Student: The target is an unannotated protein from an Actinomycetes bacterium, possibly a single domain of it: MSIYDNVLASLRLTGVKASVAVKDEIVESCLRKAGLWLEVRDRLRQPGGGLSGGQQQRLCIARALAIRPRVLLMDEPCSALDPTSTRRIEETVMELASEVTIVIVTHNMQQAARVSNRCAFFLAEQGTPGVIVEHGPTAAMFGSPQDPRTNDYVMGRFG

The starting design is a 92-residue minibinder: QWMFAVVLVDPPSYFADAEEFEEFLRRAQEEFERRRRRRRRGRDDDDDDDKDKSEFLLGMAAFFRSRVDNVAVLTIRSDDRRRRRRRRRRRR

Modelled complex:
């Protein structure tokens, strides 16, 4: 599947039809918002499988943006990426947040501290319901946590 | 045993206030619990141990979909574990 078709895949599933001109605009816009346009603009008809892991991640973000979501949920978006690619995804997320509400589930506390405005810490044990240990503005959660379990996690002692 | 963060990258104006964010968290937790109880009743052998973590994300998605029109979910790390079901092309 080409890079072009990858971006449009989510929109196609909604049944929406669009002209070639409109599809071209959607693809460029979504790839720009995902921070990938300049890297792939000369190879849109080539398969997406040749992209790096970080580029494939941003392609997935671009595909999600094609349906113009009000909310974008991400499960561990950088767990398989090297530090440089992780930073690029974080930059993309922070820029995109002005247009879309983004919710990230992650165990990477440094990433949470860098990118988020509010967070909630969950403790989940196998076989039992997860519980919200604490939630609030990110700066408060990392700087003056109220629950000892939050403090332990922020300091790297839990787990 | 897992501890993880649900983080919000959002301008304050999108949620009207902290009460709205707290309600989101509470309802997402309730949906997660409902999905977990249903799975236990239907199939005990259903490997629920490996699925508990992903059910939380699905619960949050269900909450948002009950309130807004377009919600996208990205589960990039799980592509390799897609059970090999293999829907080959296109669908990502």

How does it sit?

Tutor: Its first strand pairs with the target's strands around Ile104 and Ala120, and its second runs beside the target's Val71 to Asp75. Two binder helices cover hydrophobic target residues, including Val103 and Phe122. Every structure and binding effect here is computed, not measured.

Student: What do W2S and R91Q do?

Tutor: They are predicted to boost binding, making this variant the incumbent, the design that further changes build on. Binder Ser2 keeps the backbone hydrogen bond to target Ala124 without tryptophan's packing, so that bulk seems dispensable. Binder position 91 has no steady contact either way, while binder Lys53 gains a salt bridge to target Asp75. Neither change can be credited alone.

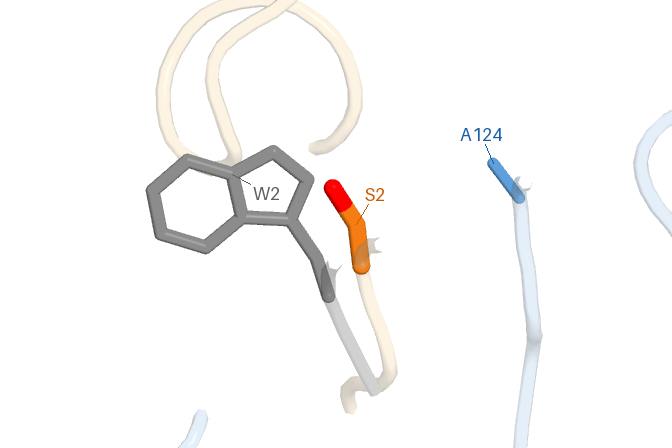
W2S beside target Ala124, with the old side chain gray, the new one orange and target residues blue. Each close-up shows one of several predicted models, with close polar atoms joined by dashes; the text goes by what most predictions agree on, which may be fewer bonds.

Student: What about A5G, S13T and K53Y?

Tutor: The calculation disfavors them. In the binder's first strand, Gly5 loses alanine's contacts with target Met109 and Phe121. Binder Tyr53 hydrogen-bonds to target His107 but forfeits the salt bridge, and binder Thr13 loses a marginal loop contact. The missing methyl group or charge could be responsible.

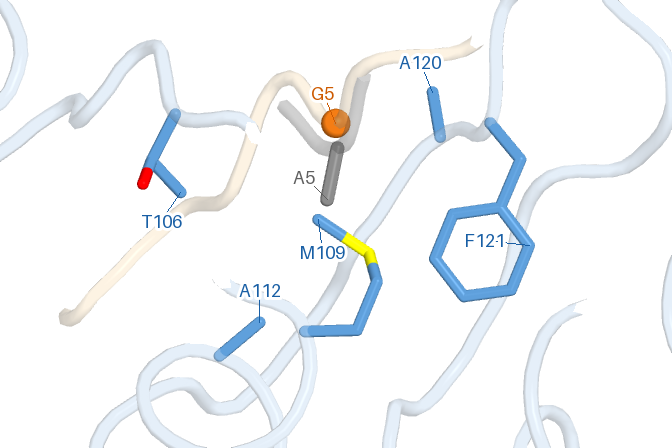
A5G near target Thr106, Met109 and Phe121.

Student: And A5P alone?

Tutor: It is predicted to diminish binding. Proline keeps alanine's contacts and adds packing against target Thr106 and Tyr153, so the contacts don't explain this. Its constrained backbone may suit a paired strand poorly.

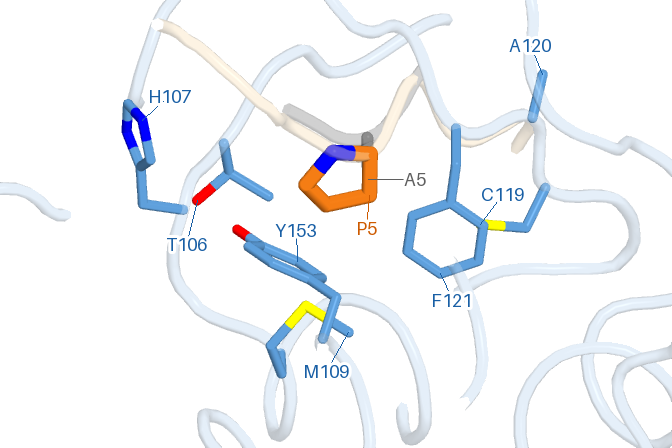
A5P among target Thr106, Met109, Phe121 and Tyr153.

Student: How do Y14V and L74F fare?

Tutor: They are predicted to destabilize the complex greatly. In the binder's second strand, Phe74 still meets target Cys60 and Met74 but exchanges Ile61 for Pro77. Binder loop residue Val14 adds contacts with target Arg70 and Val71. The ring may fit leucine's site badly, though its effect isn't isolated.

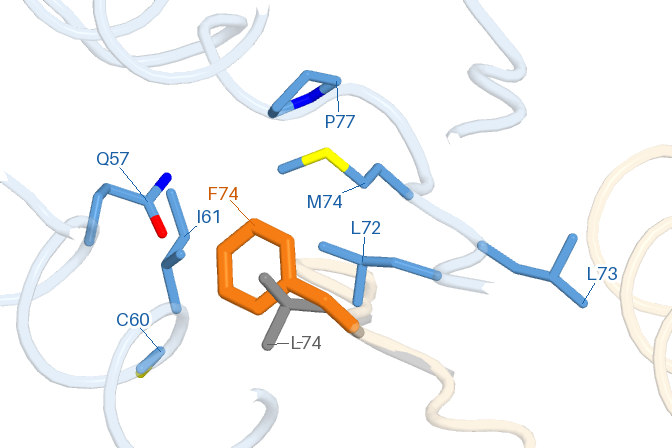
L74F with target Cys60, Ile61, Met74 and Pro77.

Student: What happens with N70E, V71I and A72D?

Tutor: This variant is disfavored by the calculation. Binder positions 70 and 72 lose their backbone hydrogen bonds to the target, and binder Ile71 shifts from target Leu73 to Val71. Aspartate brings charge where alanine lay against target Ala64 and Pro69, plausibly loosening the second strand.

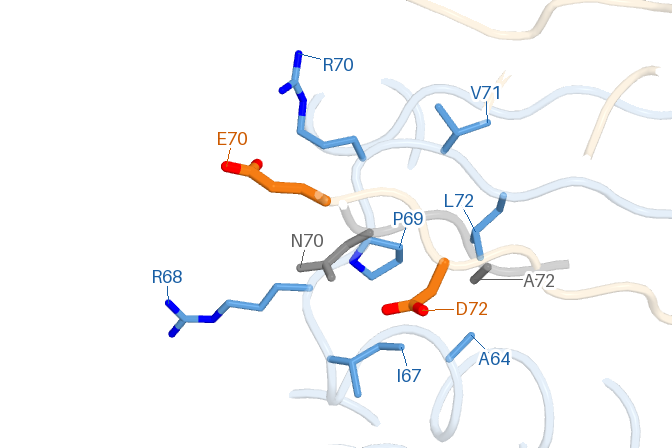
A72D and N70E near target Ala64, Ile67, Pro69 and Arg70.

Student: And M60L?

Tutor: Binding is predicted to diminish. From the binder's second helix, Met60 rests against target Val103 and Val105, which leucine only grazes. Methionine's longer, flexible chain probably supplies the reach.

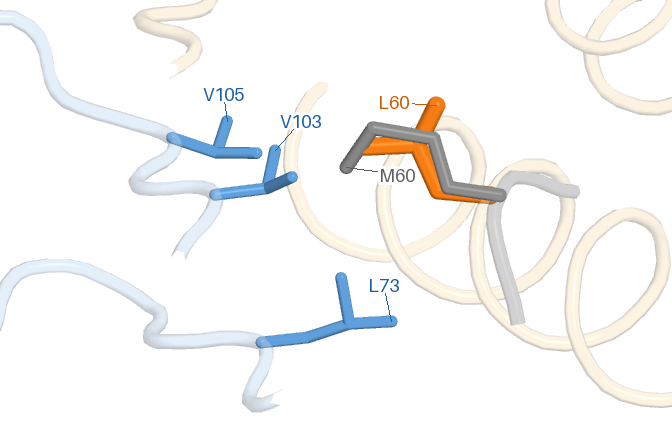
M60L facing target Leu73, Val103 and Val105.

Student: What does Q29N do?

Tutor: It is predicted to stabilize the complex, and this variant becomes the incumbent. In the binder's first helix, the shorter amide keeps its hydrogen bond to the backbone of target Gly130 and gives up contact with Val131. The contacts offer no clear reason for the gain.

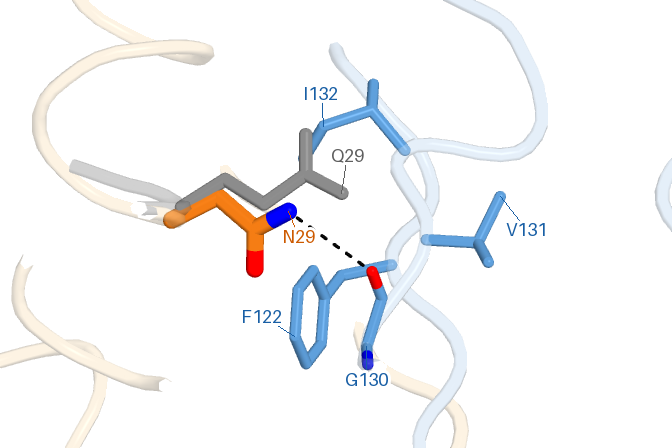
Q29N beside target Gly130 and Val131.

Student: How about L25R with F56W?

Tutor: The calculation strongly disfavors the pair, and cannot place the binder reliably. In the incumbent, binder Leu25 touches target Ala120, Ile132 and His135, while binder Phe56 meets target Phe122 and Ile132. Added charge, added bulk or both may disrupt this largely hydrophobic patch.

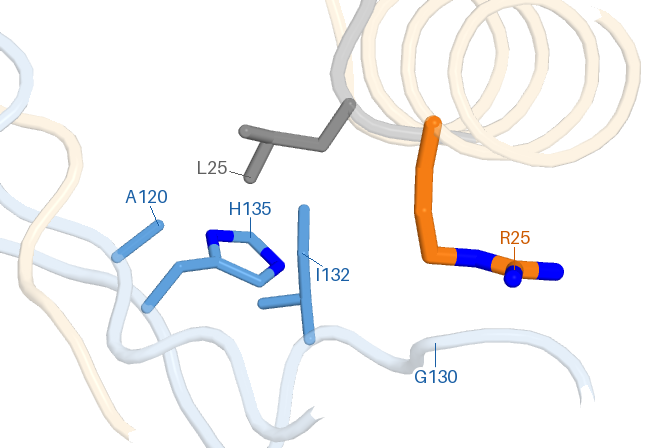
L25R with target Ala120, Ile132 and His135.

Student: And V9A, D47E and F56H?

Tutor: Together they are predicted to diminish binding sharply. Binder Val9 fills a hydrophobic site including target Val93, Ala97 and Val115; alanine loses that packing and the backbone bond to target Ile102. Binder His56 retains target Phe122 but loses Ile132, and binder position 47 has no lasting contact before or after. Lost hydrophobic burial is a likely cause.

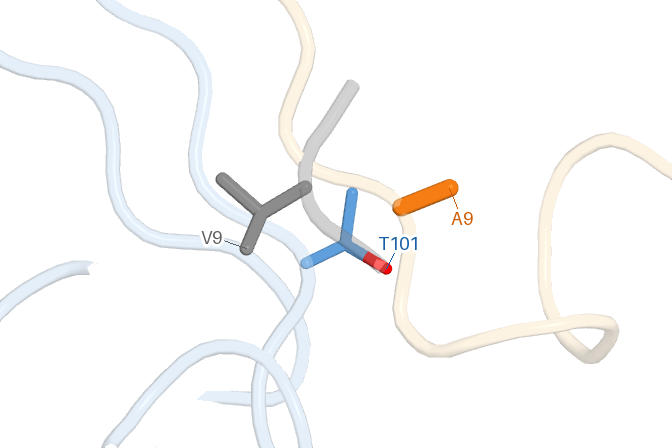
V9A near target Thr101, with the old binder laid onto the new pose.

Student: What does F56S do by itself?

Tutor: It is predicted to destabilize the complex severely. Serine abandons target Phe122 and Ile132 and merely brushes Asp75, while binder Lys53 loses its salt bridge. This single change suggests that the second helix needs a hydrophobic anchor here.

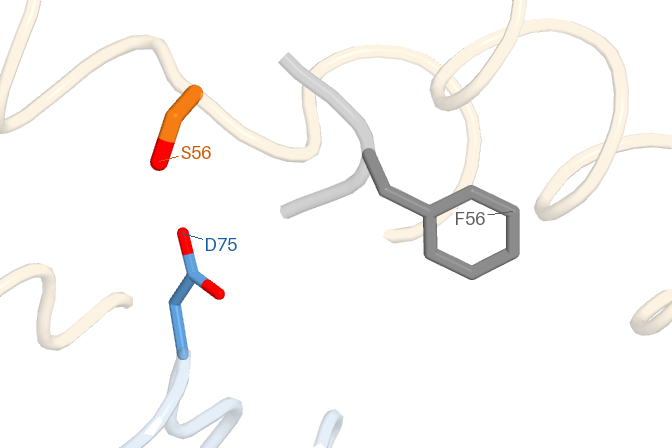
F56S near target Asp75, with the old binder laid onto the new pose.

Student: What about F4L and D10F?

Tutor: They are disfavored by the calculation. Binder Leu4 still touches target Phe122, but loses the backbone bond to it and phenylalanine's contacts with Val105 and His107. Binder Phe10 settles against target Ala97, which aspartate only skimmed, apparently without compensating.

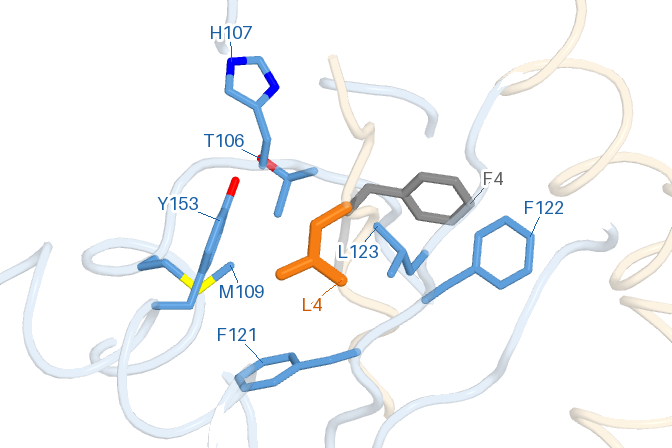
F4L near target His107, Phe121 and Phe122.

Student: How do V6I, V7A and P11G turn out?

Tutor: They are predicted to boost binding, giving a new incumbent. Binder Ile6 adds side-chain contact with target Ala120 to its backbone bond. Binder Ala7 touches less than valine did, but keeps target Ala112 and the backbone bond to Ile104. Binder Gly11 forms a backbone hydrogen bond with target Ala97, where proline only packed. A freer loop may help the strand seat, but the credit can't be divided.

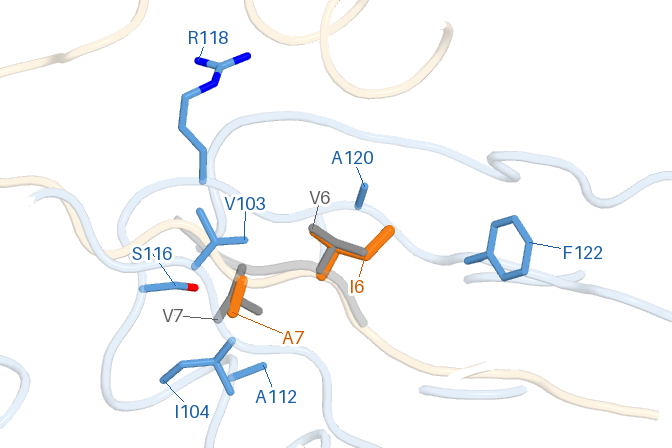
V7A and V6I among target Ile104, Ala112 and Ala120.

Student: And F56L?

Tutor: Predicted binding is essentially unchanged, so the incumbent stays. Leucine holds target Phe122 while losing Ile132. Set beside serine, this suggests that hydrophobic bulk matters more here than an aromatic ring.

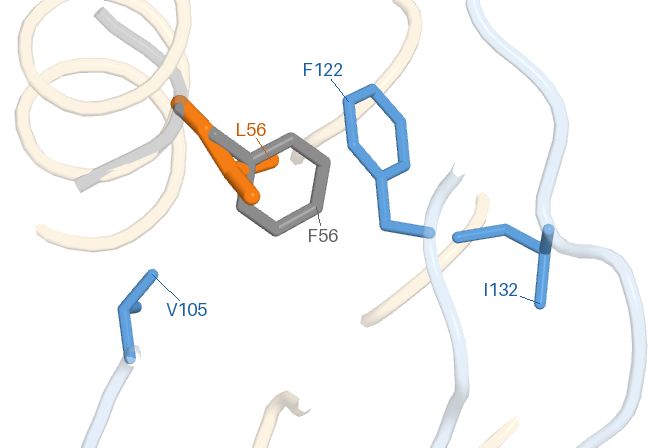
F56L facing target Val105, Phe122 and Ile132.

Student: What comes of F4L, V9L and A18E?

Tutor: This combination is predicted to destabilize the complex. Binder Leu4 keeps phenylalanine's partners this time, binder Leu9 touches more of its hydrophobic site, and binder Glu18 gains a salt bridge to target Arg118. Those contacts don't explain the result, though elsewhere binder Ser2 and Ser54 lose hydrogen bonds to target Ala124 and Asp75, respectively.

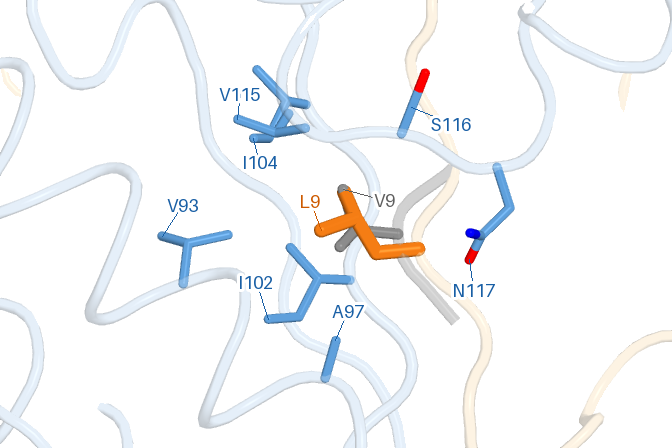
V9L among target Val93, Ala97, Ile102, Ile104 and Val115.

Student: What about K53Q?

Tutor: The calculation is about neutral, and the incumbent keeps lysine. Glutamine replaces the salt bridge to target Asp75 with hydrogen bonds to Asp75, Glu76 and His107. A neutral polar network can apparently substitute for the charge.

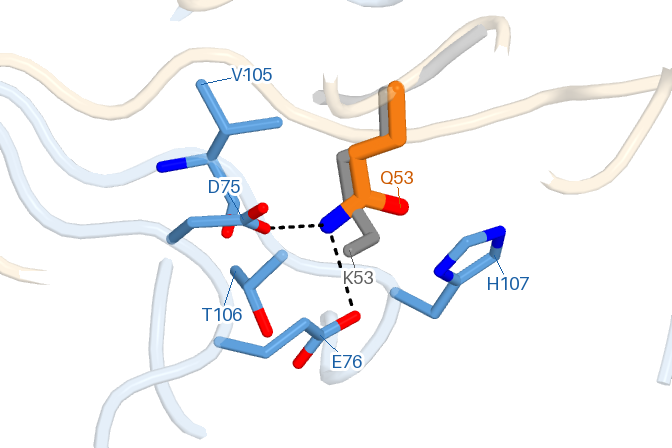
K53Q beside target Asp75, Glu76 and His107.

Student: Which design is best overall?

Tutor: The one carrying W2S, V6I, V7A, P11G, Q29N and R91Q. The calculation strongly favors it over the start, and its interface is confidently predicted: QSMFAIALVDGPSYFADAEEFEEFLRRANEEFERRRRRRRRGRDDDDDDDKDKSEFLLGMAAFFRSRVDNVAVLTIRSDDRRRRRRRRRRQR

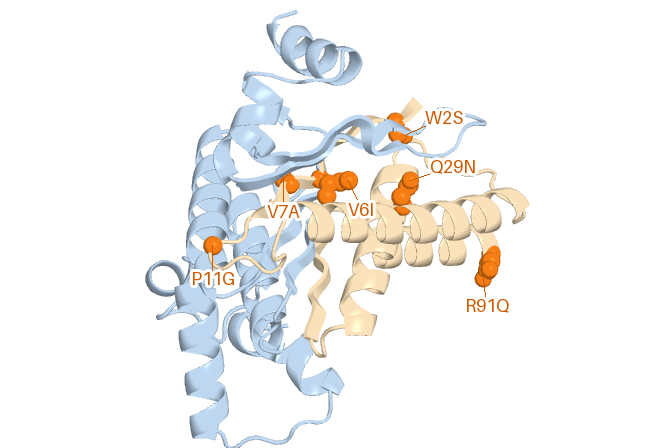
The final complex, with the target pale blue, the binder pale orange and side chains that differ from the start as orange spheres.

Student: So what does this target want from a binder?

Tutor: The predictions favor two binder strands, around positions 2 to 9 and 70 to 74, that pair with the target's backbone and present well-fitted hydrophobic side chains. On the binder, that means Phe4, Ile6, Val9 and Leu74, small alanines at 5, 7 and 72, and glycine at 11 in the adjoining loop. Most of these preferences come from combined changes, so each is tentative.

From the binder's helices, they favor phenylalanine or leucine at 56 against target Phe122, methionine's reach at 60, asparagine over glutamine at 29, lysine or glutamine at 53 near target Asp75, and probably leucine at 25.

They argue against proline at binder position 5 and serine at 56 and, less directly, against charge at 25 or 72, a ring at 74, or resizing Val9. Extra contacts alone do not ensure better predicted binding.